# A nanobody against the helical surface of Ribonuclease VapC

The nanobody covered a largely helical surface of Ribonuclease VapC from Glycomyces, where hydrophobic side chains lay among acidic ones. All structures were computed, and every judgement of binding rested on a prediction for the interface, with nothing measured.

Target sequence: MIVVDASVLAPALVSFSDSDRRLRAALQEHELAAPGHVNLEVMSILRKYCRRKVLTEERAALAFFDLCELDLERVPTAAFELRIWELRHNFTSYDAAYVALAERFAAELWTFDRKLAAAPGADCVIRVPDSD

Starting nanobody: EVQLVESGGGLVQPGGSLRLSCAASGGTISSYSIGWFRQAPGKEREFVAAINWARGLIAYADSVKGRFTISADNSKNTAYLQMNSLKPEDTAVYYCAKFGFGGRYDWGQGTLVTVSS

Predicted starting complex, target first:
């Protein structure tokens, strides 16, 4: 099991490059979990791609349908809100939700956000996936 | 594993209509996203339309908006593509698919639609 954030999910769903395809393959080798709001964050990224004209509306719709079919355990944040609050001094509440969930599952958190990966205070491994 | 069988293809004159059917087995069509794709000779497979019944989501490719309608009949476990105002450029093999992460879709066998005088 790994916890994934929207920075990992969005490129895997859109698959612009060979490294995105390798990322997608790596994700398929794991059970996936995320906080319950992950879909909103992915949708926000897809919307941004469309506004910047790096993604067509058609391809964004396909990525969104793929997200709906993804076997991803979406965990309501109520179950770990106290830990999210404890982490507030080192993480935004959005980032802390991913950290707290990863700690709860004794799982790695996968993210492309290097500031998140470098921040102190997490009791889980935070990994930046290889682009190779 | 979901099995999908397309039907309803054929020869039609420009301006005509056809309705394609996608019968599903091995799963309930209302519980997942299903779509129509098409592939003309020498071209890549392209998206046409998709529906997720449970989420109330429908999407169309720009080239078919206003002419094609996707729907589902849960009692028959079947999705439909109503194609109106058909044009020669709509000529293709039409495929039904269940969406899956990373492009791991379950595909039907395809049904040929030819739009010609």
């Amino acid at each position: 099991m790994i916890v994934v954030d929207a920075s990992v999910l969005a490129p895997a769903l859109v698959s612009f490059s060979d490294s995105d395809r390798r990322l997608r393959a790596a994700l398929q080798e794991h059970e996936l979990a995320a906080p319950g709001h992950v879909n909103l964050e992915v949708m926000s990224i897809l919307r941004k791609y469309c506004r910047r004209k790096v993604l067509t509306e058609e391809r964004a719709a396909l990525a969104f349908f793929d997200l709906c079919e993804l076997d991803l355990e979406r965990v309501p944040t109520a179950a770990f809100e106290l830990r999210i609050w404890e982490l507030r001094h080192n993480f935004t509440s959005y980032d802390a939700a991913y950290v707290a969930l990863a700690e709860r599952f004794a799982a790695e958190l996968w993210t492309f956000d290097r500031k998140l990966a470098a921040a102190p205070g997490a009791d889980c491994v935070i990994r930046v996936p290889d682009s190779d | 594993e979901v099995q999908l069988v397309e039907s309803g293809g054929g020869l039609v004159q420009p301006g005509g209509s056809l309705r394609l059917s996608c019968a599903a087995s091995g799963g309930t069509i209302s519980s997942y996203s299903i779509g129509w794709f098409r592939q003309a000779p020498g071209k890549e497979r392209e998206f046409v339309a998709a529906i997720n019944w449970a989420r109330g989501l429908i999407a169309y490719a720009d080239s078919v908006k206003g002419r094609f309608t996707i729907s589902a009949d849960n009692s028959k476990n079947t999705a439909y593509l109503q194609m109106n105002s058909l044009k020669p450029e709509d000529t293709a093999v039409y495929y039904c698919a269940k969406f899956g992460f990373g492009g791991r879709y379950d595909w039907g066998q395809g049904t040929l639609v030819t739009v010609s005088s």

Residues were numbered sequentially along each chain, without an antibody numbering scheme. The covered surface ran along the target's helix from Glu58 to Glu69 and extended to a patch formed by Leu13, Arg24, Leu27, Gln28 and Leu70. At each step, a script introduced mutations into the template, the best nanobody so far, and the variant was compared with it.

## N52W + G100Q + F101D

N52W + G100Q + F101D was predicted to be harmful, and the variant could not be placed reliably. The binder's Asn52 (CDR2) and Gly100 (CDR3) had only grazed the target, whereas Phe101 (CDR3) had rested on its Leu13 patch. Putting a charge among leucines was a plausible cause, although the three mutations were not separated.

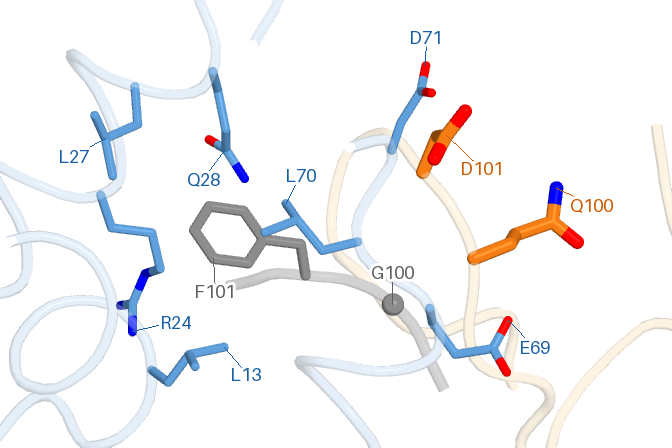
F101D and G100Q laid onto the template's pose near target Leu13, Arg24 and Glu69, with old side chains gray, new ones orange and target residues blue. Throughout, dashed lines are the polar contacts of just the one model drawn; the text follows the consensus of the predictions, so the two can differ.

## S33D

Predicted binding was weaker with S33D, which left the pose uncertain. Ser33 in CDR1 had touched the target's Phe65 and formed hydrogen bonds with its Glu69. Aspartate probably exchanged a hydroxyl donor for repulsion between acids.

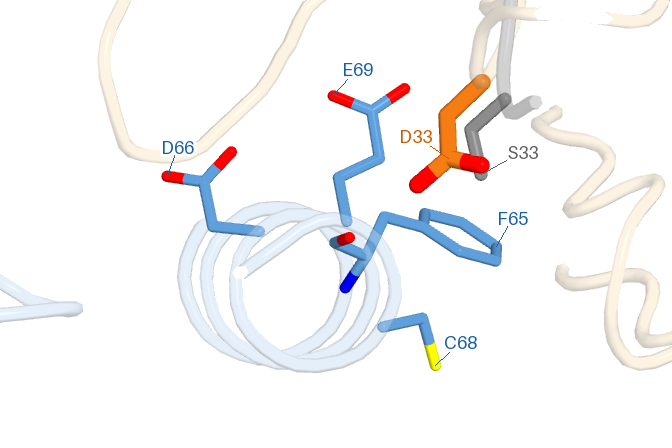
S33D beside target Phe65, Asp66 and Glu69.

## R55Y + L57M

R55Y + L57M made no appreciable difference to predicted binding and was not retained. In CDR2, Tyr55 met the target's Cys68 as arginine had, and Met57 covered its Phe64 and Phe65 as leucine had. Both replacements apparently supplied enough nonpolar surface to preserve the packing.

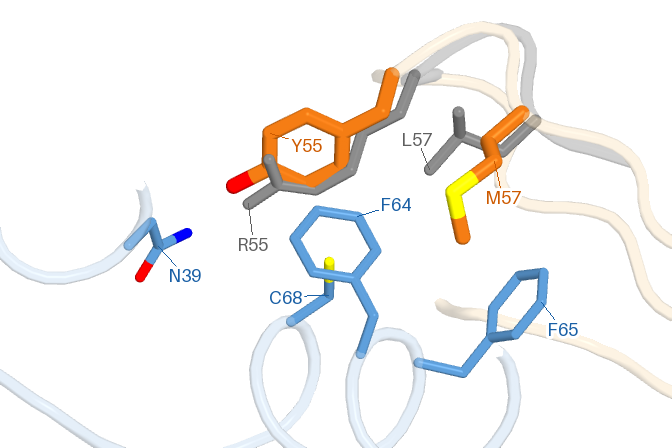
R55Y and L57M with target Phe64, Phe65 and Cys68.

## R55L + F101Y

R55L + F101Y weakened predicted binding, and no dependable pose emerged. Leucine shortened the side chain that had reached the target's Cys68, while tyrosine added a hydroxyl to the ring on its Leu13 patch. That hydroxyl may have lacked room or a partner, but either mutation could have been responsible.

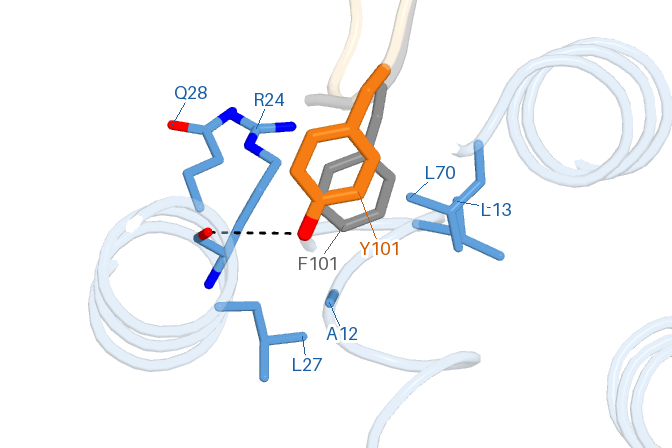
F101Y among target Leu13, Arg24, Leu27 and Leu70.

## L57R + Y105R

The pair L57R + Y105R was predicted to be harmful and gave no clear placement. Arginine replaced a leucine suited to the target's Phe64 and Phe65, and also the CDR3 tyrosine that had hydrogen-bonded to its Asp66. Any attraction to that acid seemingly failed to offset the disruption.

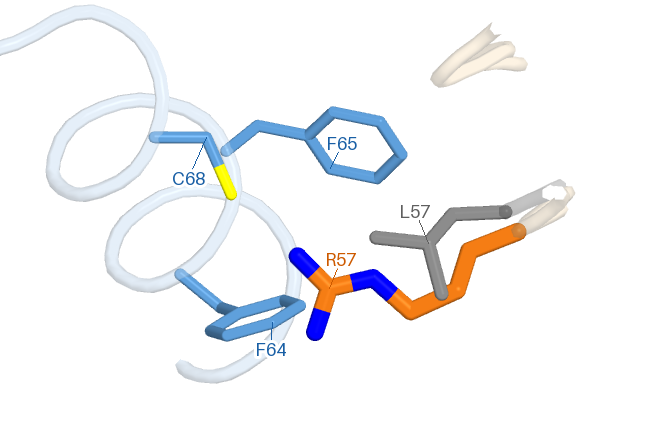
L57R laid onto the template's pose beside target Phe64 and Phe65.

## A50R + L57H + Y105F

With A50R + L57H + Y105F, predicted binding fell and the pose was unresolved. The binder's small Ala50 (CDR2) and its Leu57 had both lain against target Phe65, where bulk or polarity might fit poorly. Phe105 also lacked the hydroxyl for bonding to target Asp66.

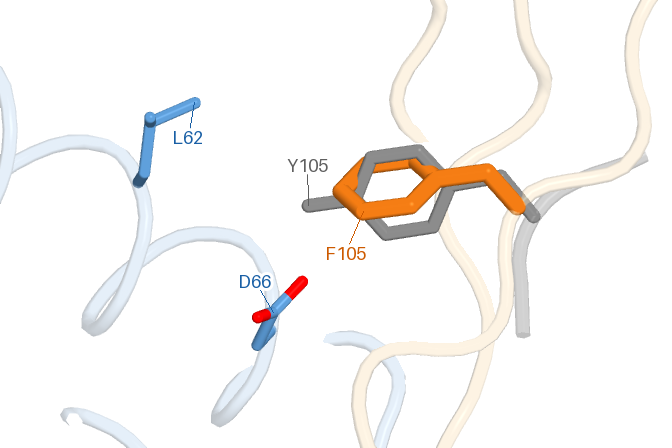
Y105F laid onto the template's pose near target Leu62 and Asp66.

## A50L + G102Q

A50L + G102Q was also predicted to be harmful, with no trustworthy pose. Leucine may have crowded the target's Phe65 despite being hydrophobic. Alternatively, glutamine may have disturbed the CDR3 backbone at Gly102, which had hydrogen-bonded to the target's Arg24.

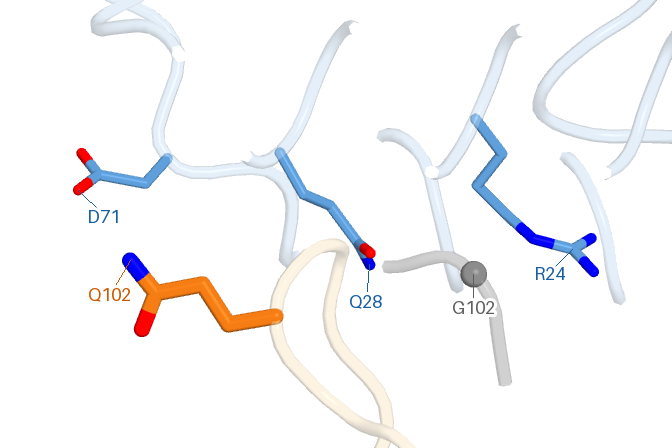
G102Q laid onto the template's pose near target Arg24 and Gln28.

## A50V + R55H + F101L

Weaker predicted binding followed A50V + R55H + F101L, and the placement was again doubtful. Valine added branching beside the target's Phe65, histidine shortened the reach toward its Cys68, and leucine offered less surface to its Leu13 patch. Their effects could not be distinguished.

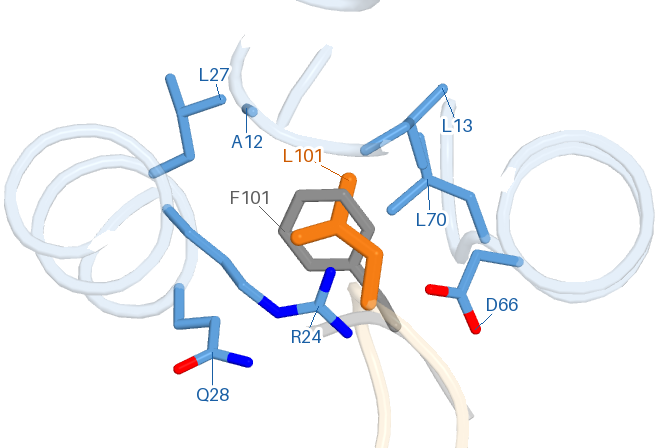
F101L among target Leu13, Arg24, Leu27 and Leu70.

## S33A + G100R

S33A + G100R lowered predicted binding and yielded no settled pose. Alanine removed the hydroxyl with which Ser33 could bond to the target's Glu69. Arginine added a positive charge where Gly100 had skirted that acid and Asp66, but the combination hid its individual effect.

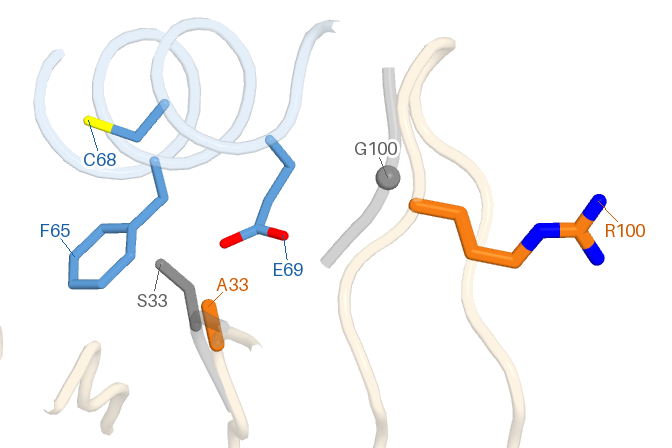
S33A and G100R near target Phe65 and Glu69.

## Y32F + G100R

Y32F + G100R was predicted to be helpful and became the template. Like their predecessors, Phe32 (CDR1) only brushed the target's Glu69, and Arg100 its Asp66 and Glu69, so direct contacts explained little. Longer-range attraction to the acids may have contributed. Elsewhere, the binder's Phe99 gained contact with Glu69 and Phe101 with Asp66, while Tyr105 lost its hydrogen bond and framework Phe37 left target Leu62. The success of a variant carrying Arg100 pointed to S33A as the likelier liability in the previous step.

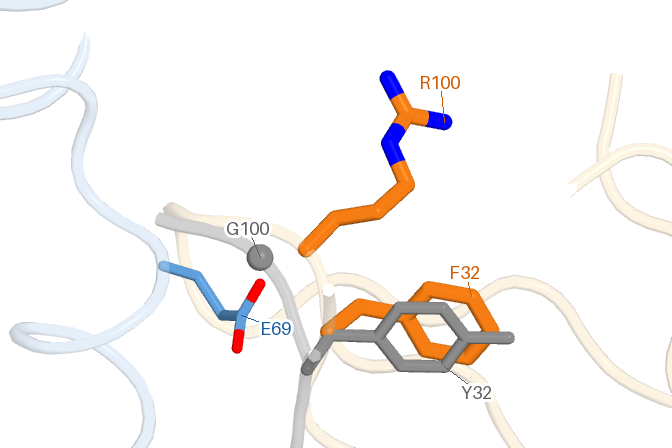
Y32F and G100R beside target Glu69.

## F32R

Predicted binding was stronger with F32R, which was carried forward. Where phenylalanine had made glancing contact, Arg32 formed a backbone hydrogen bond with the target's Glu69, and the binder's Ser31 also bonded to that acid. Its Phe101 gained target Ala12 and Leu27 but left Asp66. The gain may therefore have reflected a shift of the loops as much as the added charge.

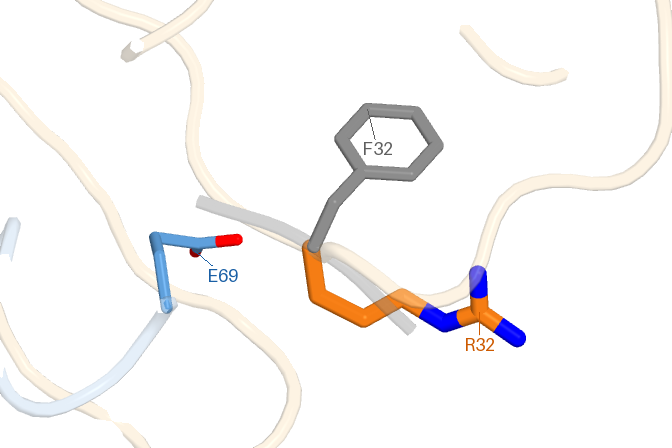
F32R beside target Glu69.

## R55S + F99L

R55S + F99L was predicted to be severely harmful and left no credible pose. Serine removed a positive charge lying near the target's Arg74, but also the long side chain that met its Cys68. In CDR3, leucine replaced a ring that had spanned target Leu62 and Phe65. Lost packing probably outweighed any relief from repulsion.

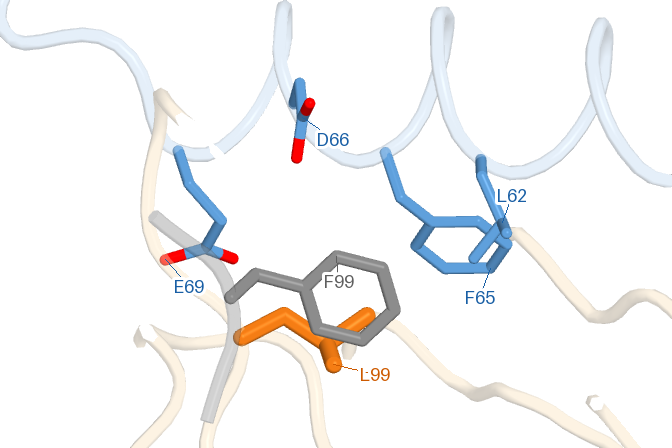
F99L with target Leu62, Phe65 and Glu69.

## S31T + R32F + L57F

S31T + R32F + L57F strengthened predicted binding and supplied the next template. The hydrogen bonds from binder positions 31 and 32 to target Glu69 disappeared, and Thr31 kept no consistent contact. Phe57, however, reached the target's Ala61 as well as Phe64 and Phe65. This broader hydrophobic cover was a plausible source of the gain, though it was not tested alone.

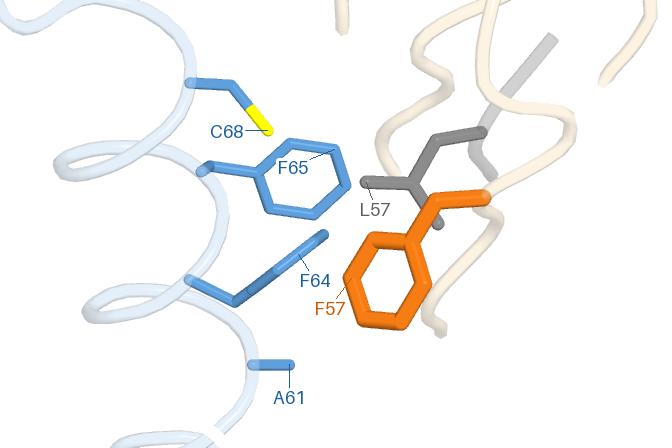
L57F against target Ala61, Phe64 and Phe65.

## F57V

F57V made predicted binding much weaker. Valine still touched the target's Phe64 and Phe65 but no longer reached Ala61. This single mutation suggested that hydrophobicity was insufficient without the size to cover the helix.

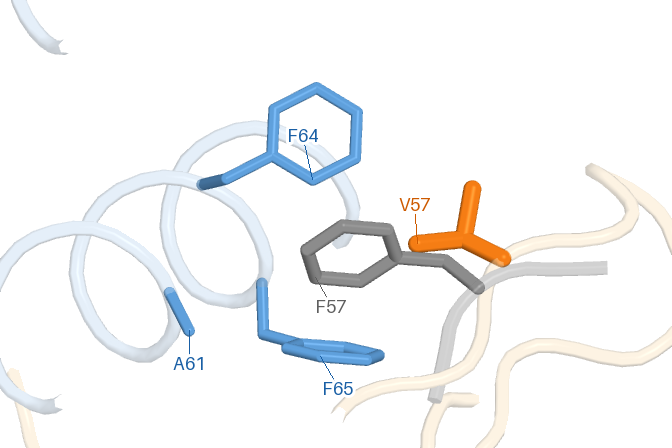
F57V with target Ala61, Phe64 and Phe65.

## N52M

A large predicted loss accompanied N52M, and the nanobody could no longer be positioned with confidence. In this template, Asn52 lay directly against the target's Phe65. The longer methionine may have overfilled the space or removed polar interactions that shaped CDR2.

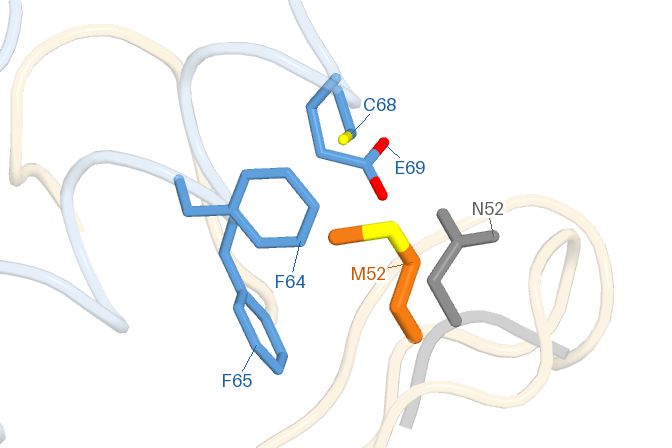
N52M near target Phe64, Phe65 and Glu69.

## F57M + R100H

F57M + R100H was predicted to be harmful. Met57 retained the target's Phe64 and Phe65 but exchanged Ala61 for Cys68, while His100 remained as peripheral to its Asp66 and Glu69 as arginine had been. Methionine had earlier appeared comparable to leucine, consistent with an advantage for the ring, although the reduced charge at position 100 could also have mattered.

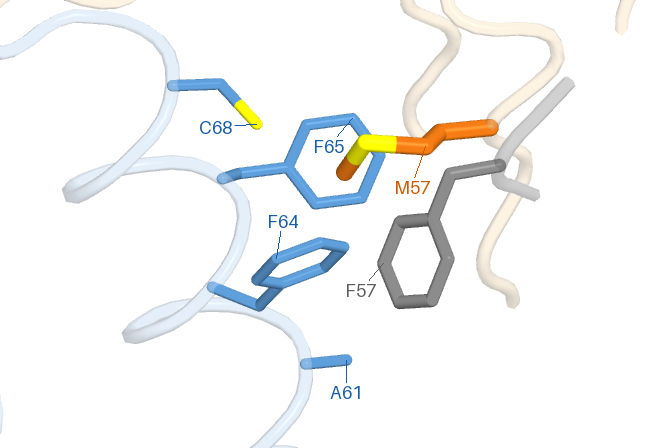
F57M with target Ala61, Phe64, Phe65 and Cys68.

## F99H + Y105H

Predicted binding dropped sharply with F99H + Y105H, leaving the pose undetermined. The binder's Phe99 had covered target Leu62, Phe65 and Glu69, whereas Tyr105 by then only skimmed Leu62. The smaller, polar ring at position 99 was thus the likelier cause.

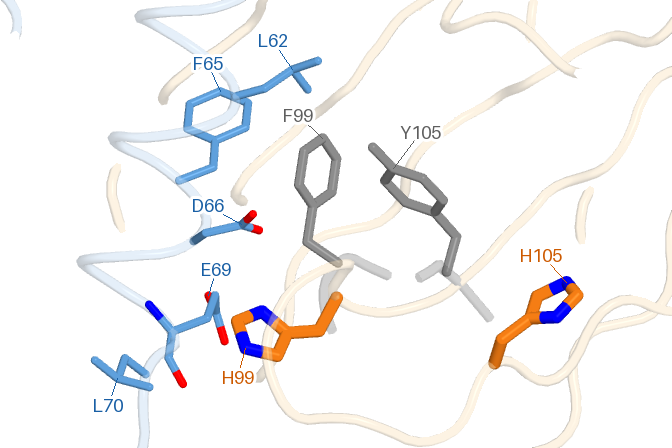
F99H and Y105H near target Leu62, Phe65 and Asp66.

## F32Y

F32Y was predicted to be harmless but brought no gain, so the template stayed unchanged. Either ring made only marginal contact with the target's Glu69. This indifference hinted that G100R had driven the earlier gain from Y32F + G100R, although the background had since changed.

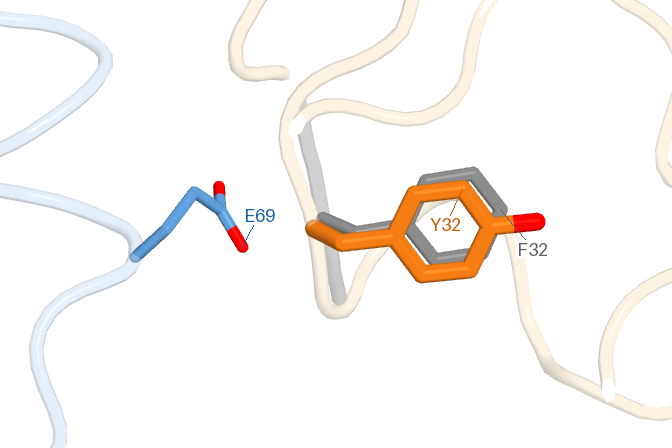
F32Y beside target Glu69.

## The resulting design and the target's preferences

The best design carried S31T + Y32F + L57F + G100R relative to the start. Its predicted binding was far stronger, though the modelled interface was only moderately confident.

Final nanobody: EVQLVESGGGLVQPGGSLRLSCAASGGTISTFSIGWFRQAPGKEREFVAAINWARGFIAYADSVKGRFTISADNSKNTAYLQMNSLKPEDTAVYYCAKFRFGGRYDWGQGTLVTVSS

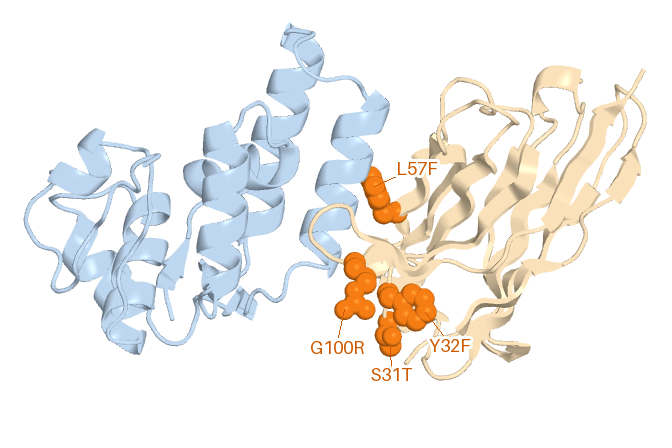
The final complex, with the target pale blue, the binder pale orange and side chains differing from the start as orange spheres.

The predictions favored a close hydrophobic fit around the target's Phe65. The binder provided this with phenylalanines at 57 and 99, surrounded by the compact Ser33, Ala50, Asn52 and Ala59, while framework Phe47 covered target Glu58 and Leu62. Phe101 occupied the Leu13 patch, and the backbones of Gly102 and Gly103 bonded to target Asp66, with Gly102 also reaching Arg24. At the acidic edge, the predictions favored a small hydrogen-bond donor at binder position 33 and possibly a positive charge at 100. Position 32 accepted phenylalanine, tyrosine or arginine, and position 55 accommodated arginine or tyrosine.

The clearest changes to avoid, each predicted to be harmful alone, were an acid at 33, methionine at 52 and a side chain as small as valine at 57. Enlarging Ala50 or replacing Phe99, Phe101 or Gly102 was also disfavored, though only ever in combination with other mutations.